Engineer: The target is a YcxB-like C-terminal domain-containing protein from the Telluria group: MPAATIPVVHPPAARYSLHFWVRYSFVEYIRFMWEHGGYLIRRRHIRWPMGMYLRLKSTLSAAAHFVLLQRGKRMYEFQIDQHGIVRTSDTGVSLIGWDDVQRIRTYSSGFMMILKRGTLPIPFRCLNKDEVSAMQGIVEARAAGELQFRAS

The starting design is a 64-residue minibinder: DEREELLEQLEEIFYDFENDLYENDDISIEEAMEKFKESLDKYVEENGELARKLAFPFYFVLNF

In silico complex, binder last:
């Protein structure tokens, strides 16, 4: 087959060099996961009342995870650029490449990065206006790339 | 320490469950729940009483 296939659109380079800090609040995290459960219901076409039941179970599971891992007690430093995401905390450094990010969704309280393993909520309250705009640009670029892949 | 190691393992089990629920279209929700429970059962069997205590909230949610 032809070797001339055009590469996918990449996020704009370097000008998305984001640097910010996050300390998660329990209530905010639950709000993220509640909205994420709504996405589950729509994605899998689940009807009432099973949809609500599953939304509750998934949100409670996420709440248990948050409490057990003491996520609310940690300060996370994020650095996001064309190479990926570096998340730093008192327990270590996580390196997350863009190939590990399956999708990015925008929820009422911020962005949700859906990874191959896990999720990364990024609240709007932790970002200035320029950083929100940069994140929106990344989301739009990836959505365009996803449509191209799905059409093939 | 032992607690941190157990929590890391438990977190991986939880992430696998999340991925099966939200992103794996080849598995039903019932199958994802069963797989999660089986993973927790194996985790508890292999790691003893501290693992059982750590996994308890997930068992509670599964049975609810």
């Amino acid at each position: 087959m032809p070797a001339a296939t055009i590469p996918v659109v990449h996020p704009p380079a370097a000008r998305y060099s984001l640097h910010f800090w996050v300390r998660y609040s329990f209530v905010e995290y639950i709000r993220f996961m509640w909205e994420h459960g709504g996405y589950l219901i729509r994605r899998r076409h689940i009807r009432w009342p099973m949809g609500m039941y599953l939304r509750l179970k998934s949100t409670l599971s996420a709440a248990a995870h948050f409490v057990l891992l003491q996520r609310g007690k940690r300060m996370y430093e994020f650095q996001i650029d064309q190479h990926g995401i570096v998340r730093t905390s008192d327990t270590g450094v996580s390196l997350i490449g863009w190939d590990d990010v399956q999708r990015i969704r925008t929820y009422s309280s911020g962005f949700m990065m859906i990874l191959k393993r896990g999720t990364l909520p990024i609240p709007f309250r932790c970002l200035n206006k320029d950083e929100v705009s940069a994140m929106q640009g990344i989301v739009e670029a990836r959505a365009a790339g996803e449509l191209q892949f799905r059409a093939s | 320490d032992e607690r941190e190691e157990l929590l890391e393992q438990l977190e991986e089990i939880f992430y696998d469950f999340e991925n099966d629920l939200y992103e794996n279209d080849d598995i039903s929700i019932e199958e994802a729940m069963e797989k999660f429970k089986e993973s927790l059962d194996k985790y508890v069997e292999e790691n003893g009483e501290l693992a059982r205590k750590l996994a308890f909230p997930f068992y509670f949610v599964l049975n609810f």

How does it sit?

Analyst: Its first helix lies against the target's His65, Leu40 and Arg117. The following loop meets target Arg43 and Arg44, while the second and third helices touch the target helix running through Leu54, Lys57 and Leu68. All structures and binding outcomes here are computed estimates, untested by experiment.

Engineer: The first trial changes binder Phe14 to Tyr. True or false: the variant and the starting design bind about equally?

Analyst: False; the variant is predicted to bind better and becomes the running best. Either ring rests on target Ser61, Ala62 and His65. The hydroxyl may suit this partly polar patch, though no new contact explains the gain.

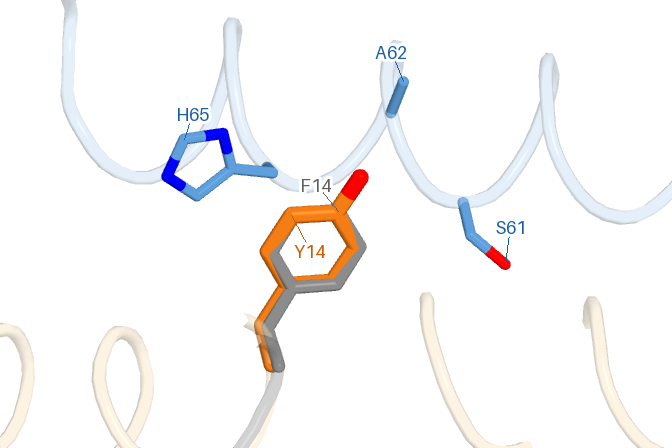
Phe14 to Tyr beside target Ser61, Ala62 and His65, with the old side chain gray, the new one orange and target residues blue. Throughout, dashed lines are the polar contacts of just the one model drawn; the text follows the consensus of the predictions, so the two can differ.

Engineer: Does Tyr22 to Thr hurt or help?

Analyst: It hurts predicted binding badly. In the first helix, Tyr22 lies against target His36, Gly37, Tyr39 and Leu40 and hydrogen-bonds to Ser58. Threonine is probably too short to fill that space, but the variant has no reliable pose to inspect.

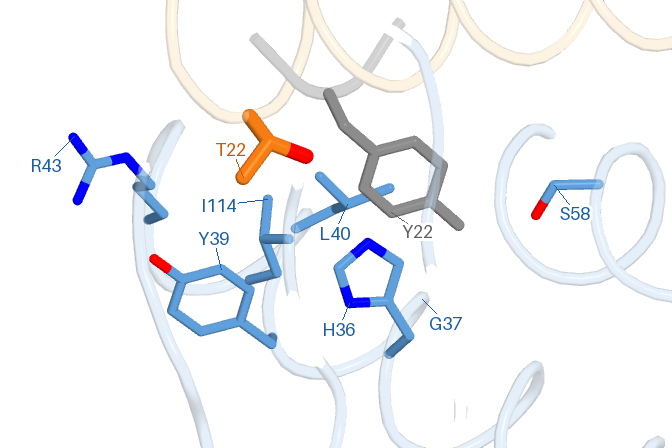
Tyr22 to Thr near target His36, Tyr39, Leu40 and Ser58.

Engineer: Would Asp1 to Ser with Ile29 to Pro improve on the running best?

Analyst: Yes, a predicted improvement, and both carry forward. Position 1 makes no lasting target contact either way. Pro29 keeps isoleucine's packing on target Arg44 and Leu54 but loses Ile46. Proline may steady the start of the second helix, though neither replacement can be credited alone.

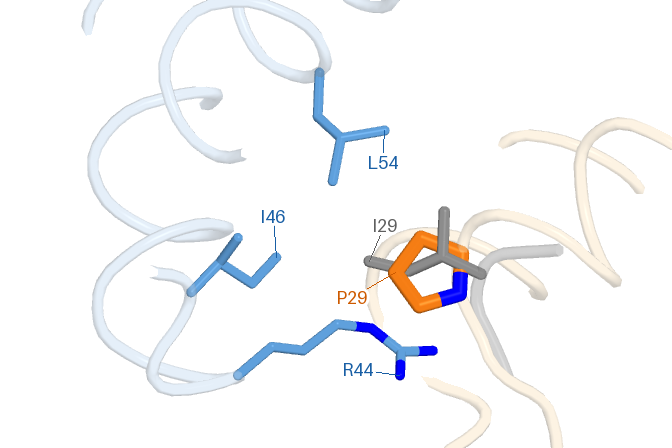
Ile29 to Pro beside target Arg44, Ile46 and Leu54.

Engineer: Does Asp16 to Phe with Tyr22 to Leu improve recognition?

Analyst: No, predicted recognition worsens. Phe16 trades a salt bridge with target Arg117 for packing against it. Leu22 still touches target His36 and Leu40 but loses Gly37 and the hydrogen bonds to Arg43 and Ser58. Either replacement could be responsible.

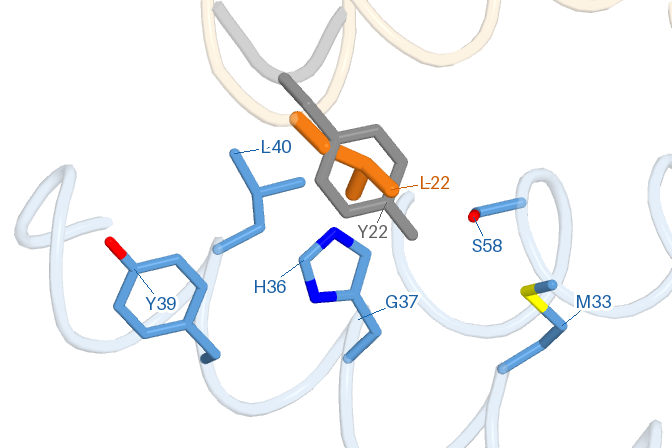
Tyr22 to Leu near target His36, Gly37, Leu40 and Ser58.

Engineer: Up, down or flat for Glu30 to Asp with Pro57 to Ile?

Analyst: Sharply down, by prediction. Glu30 only grazes target Met50, while Pro57, in the third helix, sits against target Leu68. Branched isoleucine might disturb that fit, but the pair yields no dependable pose and the cause stays open.

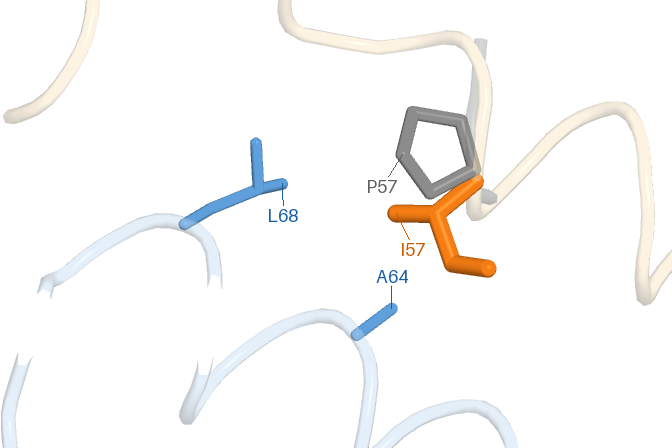
Pro57 to Ile near target Ala64 and Leu68, with the variant laid onto the earlier design's pose.

Engineer: True or false: the Glu30 to Ile variant and the running best bind about equally?

Analyst: True, as modeled. Both side chains merely brush target Met50, so a hydrophobic one here probably has little to bury.

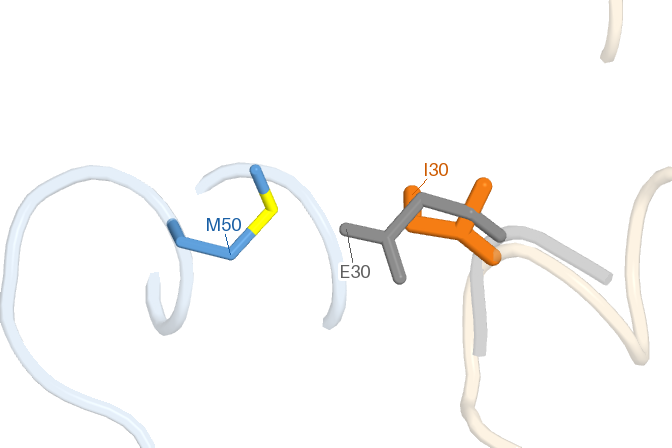
Glu30 to Ile beside target Met50.

Engineer: Does Glu11 to Gln with Met33 to Ile hurt or help?

Analyst: Neither, in the prediction. Gln11 stays against target Leu69 but loses the hydrogen bond to His65. In the second helix, Met33 packs against target Leu54 and Lys57, which the shorter isoleucine hardly reaches. Both losses seem tolerable, and neither replacement is kept.

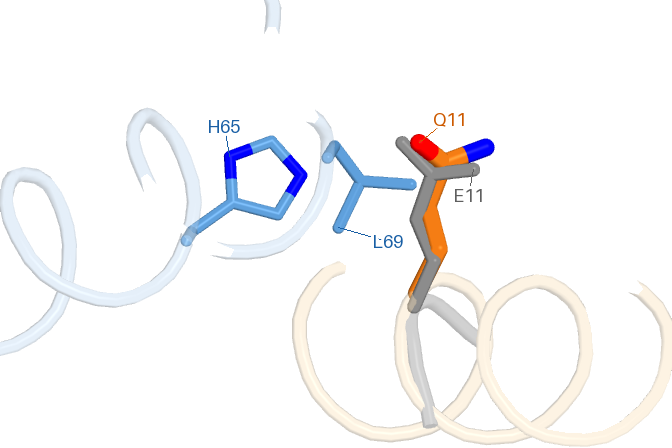
Glu11 to Gln beside target His65 and Leu69.

Engineer: Would swapping in binder Met33 to Phe be an improvement?

Analyst: Yes, predicted binding improves, making this the running best. Phe33 keeps target Leu54 and Lys57 and adds Ser58, so the broad ring plausibly covers this helix face more fully. Meanwhile, binder Glu12 regains a backbone hydrogen bond to target Arg117, and Glu11 loses its bond to His65.

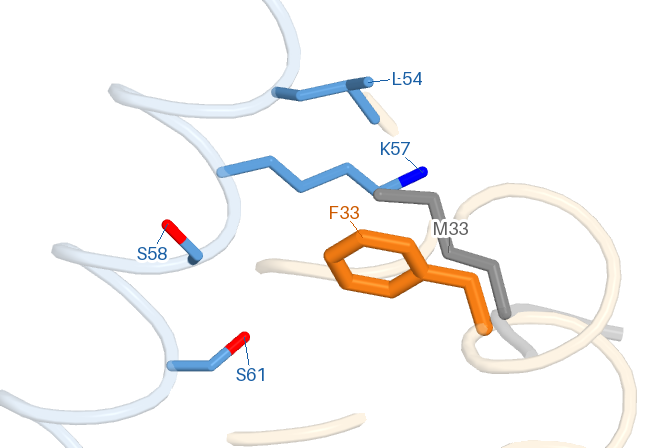
Met33 to Phe near target Leu54, Lys57, Ser58 and Ser61.

Engineer: Does Tyr22 to Glu improve recognition?

Analyst: No, modeled recognition is far worse. Glutamate still touches target His36 and Leu40, and hydrogen-bonds to His36 instead of Ser58. Binder Leu21 and Glu23 also lose packing on target Leu40 and Ile114, respectively. A partly buried charge is probably a poor substitute for the ring.

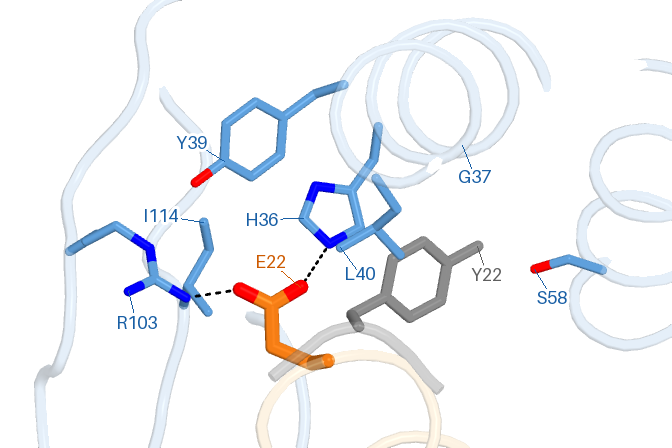
Tyr22 to Glu near target His36, Leu40, Ser58 and Ile114.

Engineer: Up, down or flat for Tyr22 to Phe?

Analyst: Flat, as computed, so tyrosine stays. Phenylalanine gives up the hydrogen bond to target Ser58, keeps His36 and Leu40, and adds the target's Met33. Alongside the other replacements here, that suggests the ring matters more than the hydroxyl.

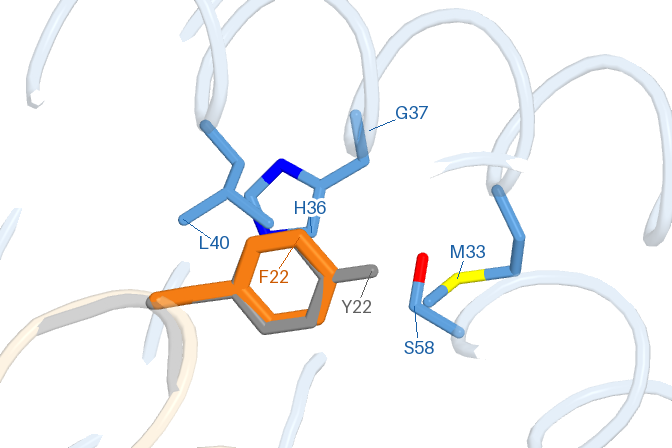
Tyr22 to Phe beside target Met33, His36, Leu40 and Ser58.

Engineer: True or false: Tyr15 to Asp with Tyr22 to Phe binds about as well as the running best?

Analyst: True, by prediction. Phe22 sits as it did alone. Asp15, in the first helix, keeps target Gly118 but loses tyrosine's packing on His65 and Arg117, so that ring appears dispensable in this setting.

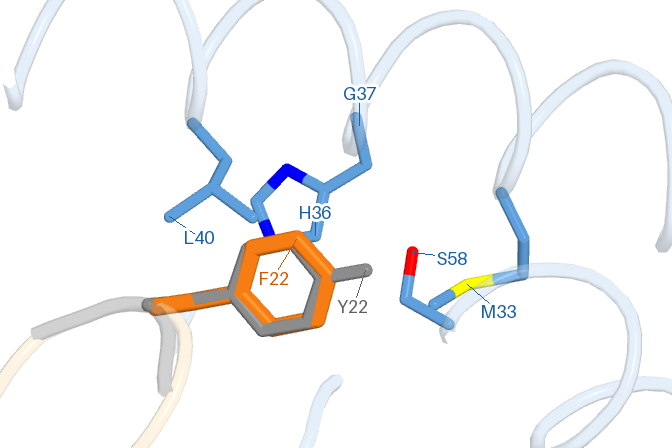
Tyr22 to Phe in the paired variant, beside target Met33, His36 and Leu40.

Engineer: Does Asp16 to Glu hurt or help?

Analyst: Neither is predicted. The longer acid loses the salt bridge to target Arg117 and finds no steady partner. That bridge may add little, as is common for exposed charge pairs.

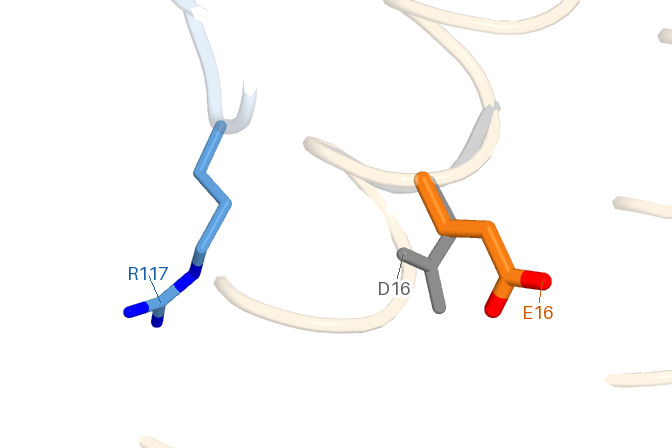
Asp16 to Glu near target Arg117.

Engineer: Would Glu12 to Gly improve on the running best?

Analyst: No, it is a lateral change in the prediction. This first-helix position hydrogen-bonds to target Arg117 through its backbone, which glycine does too.

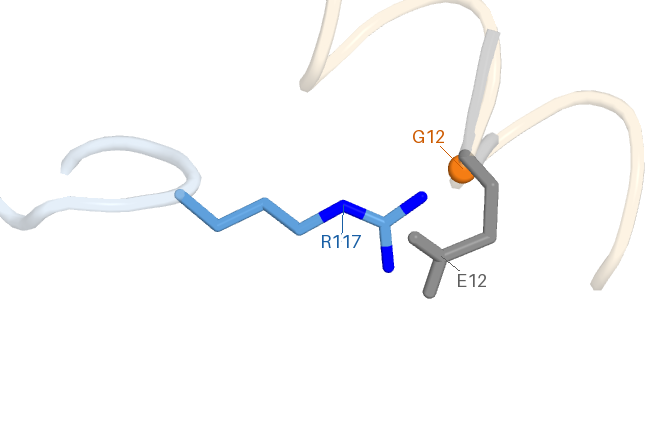
Glu12 to Gly beside target Arg117.

Engineer: Does Ile27 to Tyr improve recognition?

Analyst: No; predicted recognition is unaffected. Both loop residues hold target Arg44 by a backbone hydrogen bond, and the ring finds no additional contact.

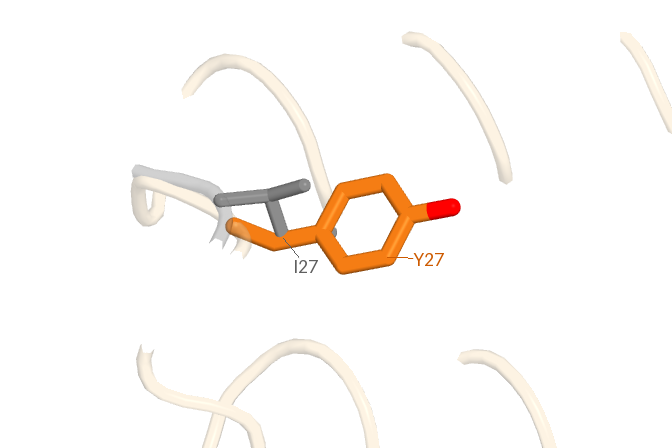
Ile27 to Tyr, with no target residue close enough to be drawn.

Engineer: Up, down or flat for Leu7 to Phe with Leu21 to Asn?

Analyst: Flat, as modeled. In the first helix, Leu7 rests on target Leu69, whereas phenylalanine only skims Leu68 and Leu69. Asn21 loses packing on target Leu40, keeps the backbone bond to Arg44, and takes over the Ser58 hydrogen bond from binder Tyr22. Gains and losses may cancel.

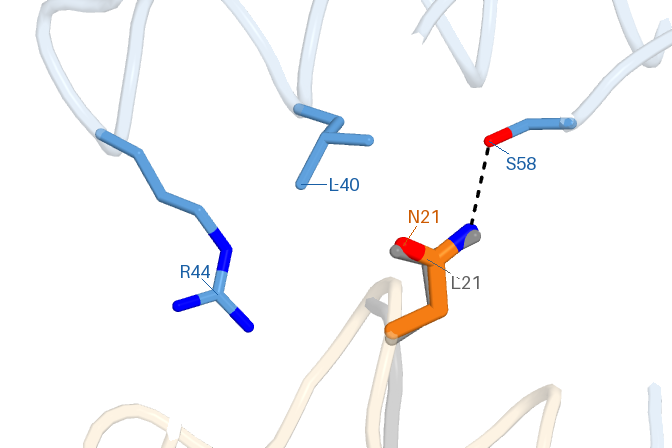
Leu21 to Asn near target Leu40, Arg44 and Ser58.

Engineer: True or false: the Asn24 to Ser variant and the running best bind about equally?

Analyst: True, as computed. The loop's backbone bond to target Arg44 survives, presumably because it needs no particular side chain. Binder Tyr22 loses its backbone bond to Arg43 without evident cost.

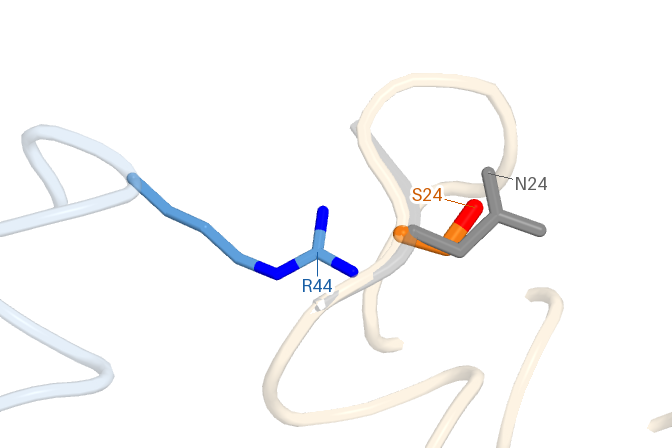
Asn24 to Ser beside target Arg44.

Engineer: Does Leu7 to Lys hurt or help?

Analyst: Neither, by prediction. Lysine abandons the packing on target Leu69 and brings a positive charge near Arg74. A flexible side chain at the interface's edge can probably accommodate that repulsion.

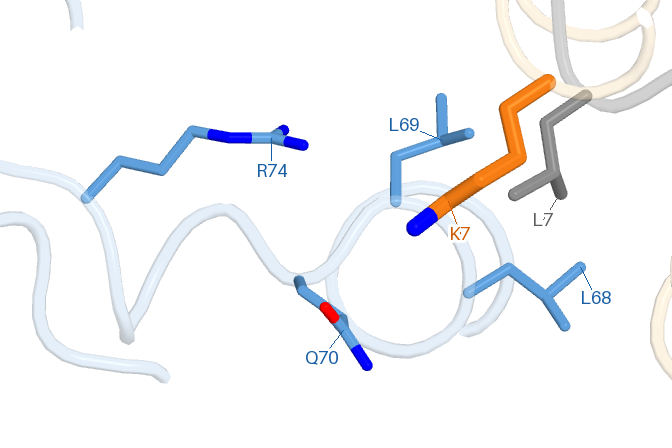
Leu7 to Lys near target Leu68, Leu69 and Arg74.

Engineer: Would Glu12 to Lys improve on the running best?

Analyst: No, another predicted lateral change. Lys12 loses the backbone bond to target Arg117 and packs against it despite their like charges. Elsewhere, binder Leu7 and Leu10 replace Pro57 against target Leu68. The contacts don't reveal why this evens out.

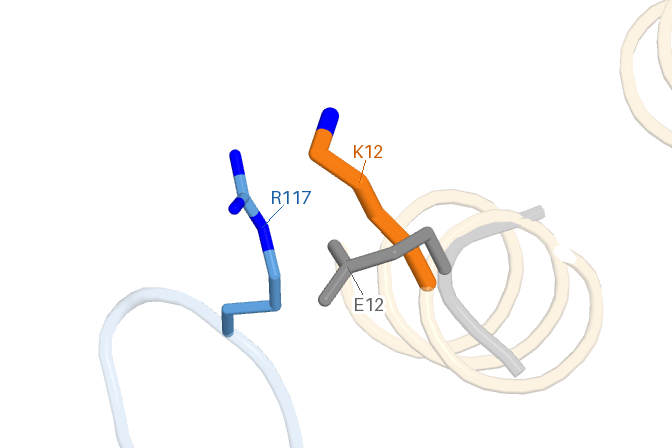
Glu12 to Lys beside target Arg117.

Engineer: Which design comes out best overall?

Analyst: The one carrying Asp1 to Ser, Phe14 to Tyr, Ile29 to Pro and Met33 to Phe. It is predicted to bind far better than the start, with a confidently modeled interface: SEREELLEQLEEIYYDFENDLYENDDISPEEAFEKFKESLDKYVEENGELARKLAFPFYFVLNF

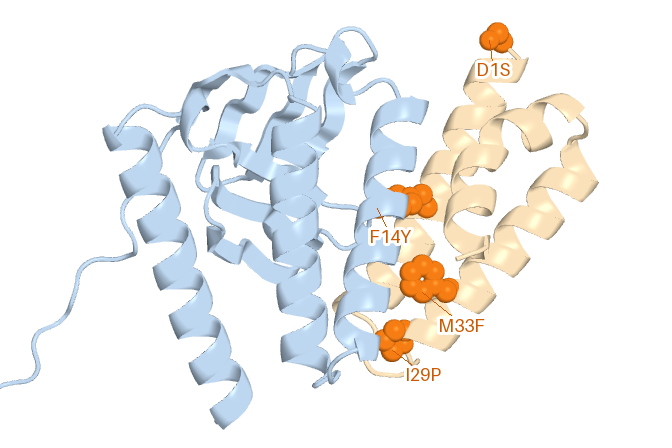
The whole final complex, with the target pale blue, the binder pale orange and side chains that differ from the start as orange spheres.

Engineer: What does this target want from a binder?

Analyst: The predictions favor well-placed aromatic rings: Tyr or Phe at binder position 22 against target His36 and Leu40, Tyr14 against Ser61, Ala62 and His65, and Phe33 across Leu54, Lys57 and Ser58. Pro29 is favored too, though only in company with Ser1.

Binder Pro57, Phe58 and Val61 supply hydrophobic packing along the target helix from Lys57 to Leu68. The backbone at binder positions 20, 21, 24 and 27 holds target Arg44, while Glu23 and Asp25 pair with target Arg103 and Arg43. Side chains at binder positions 7, 12, 24, 27 and 30 appear forgiving, and adding bulk at 27 brings no predicted benefit.

Above all, the predictions argue against small or acidic residues at position 22. They also disfavor Phe16 with Leu22, and especially Asp30 with Ile57, without settling which member of either pair does the harm.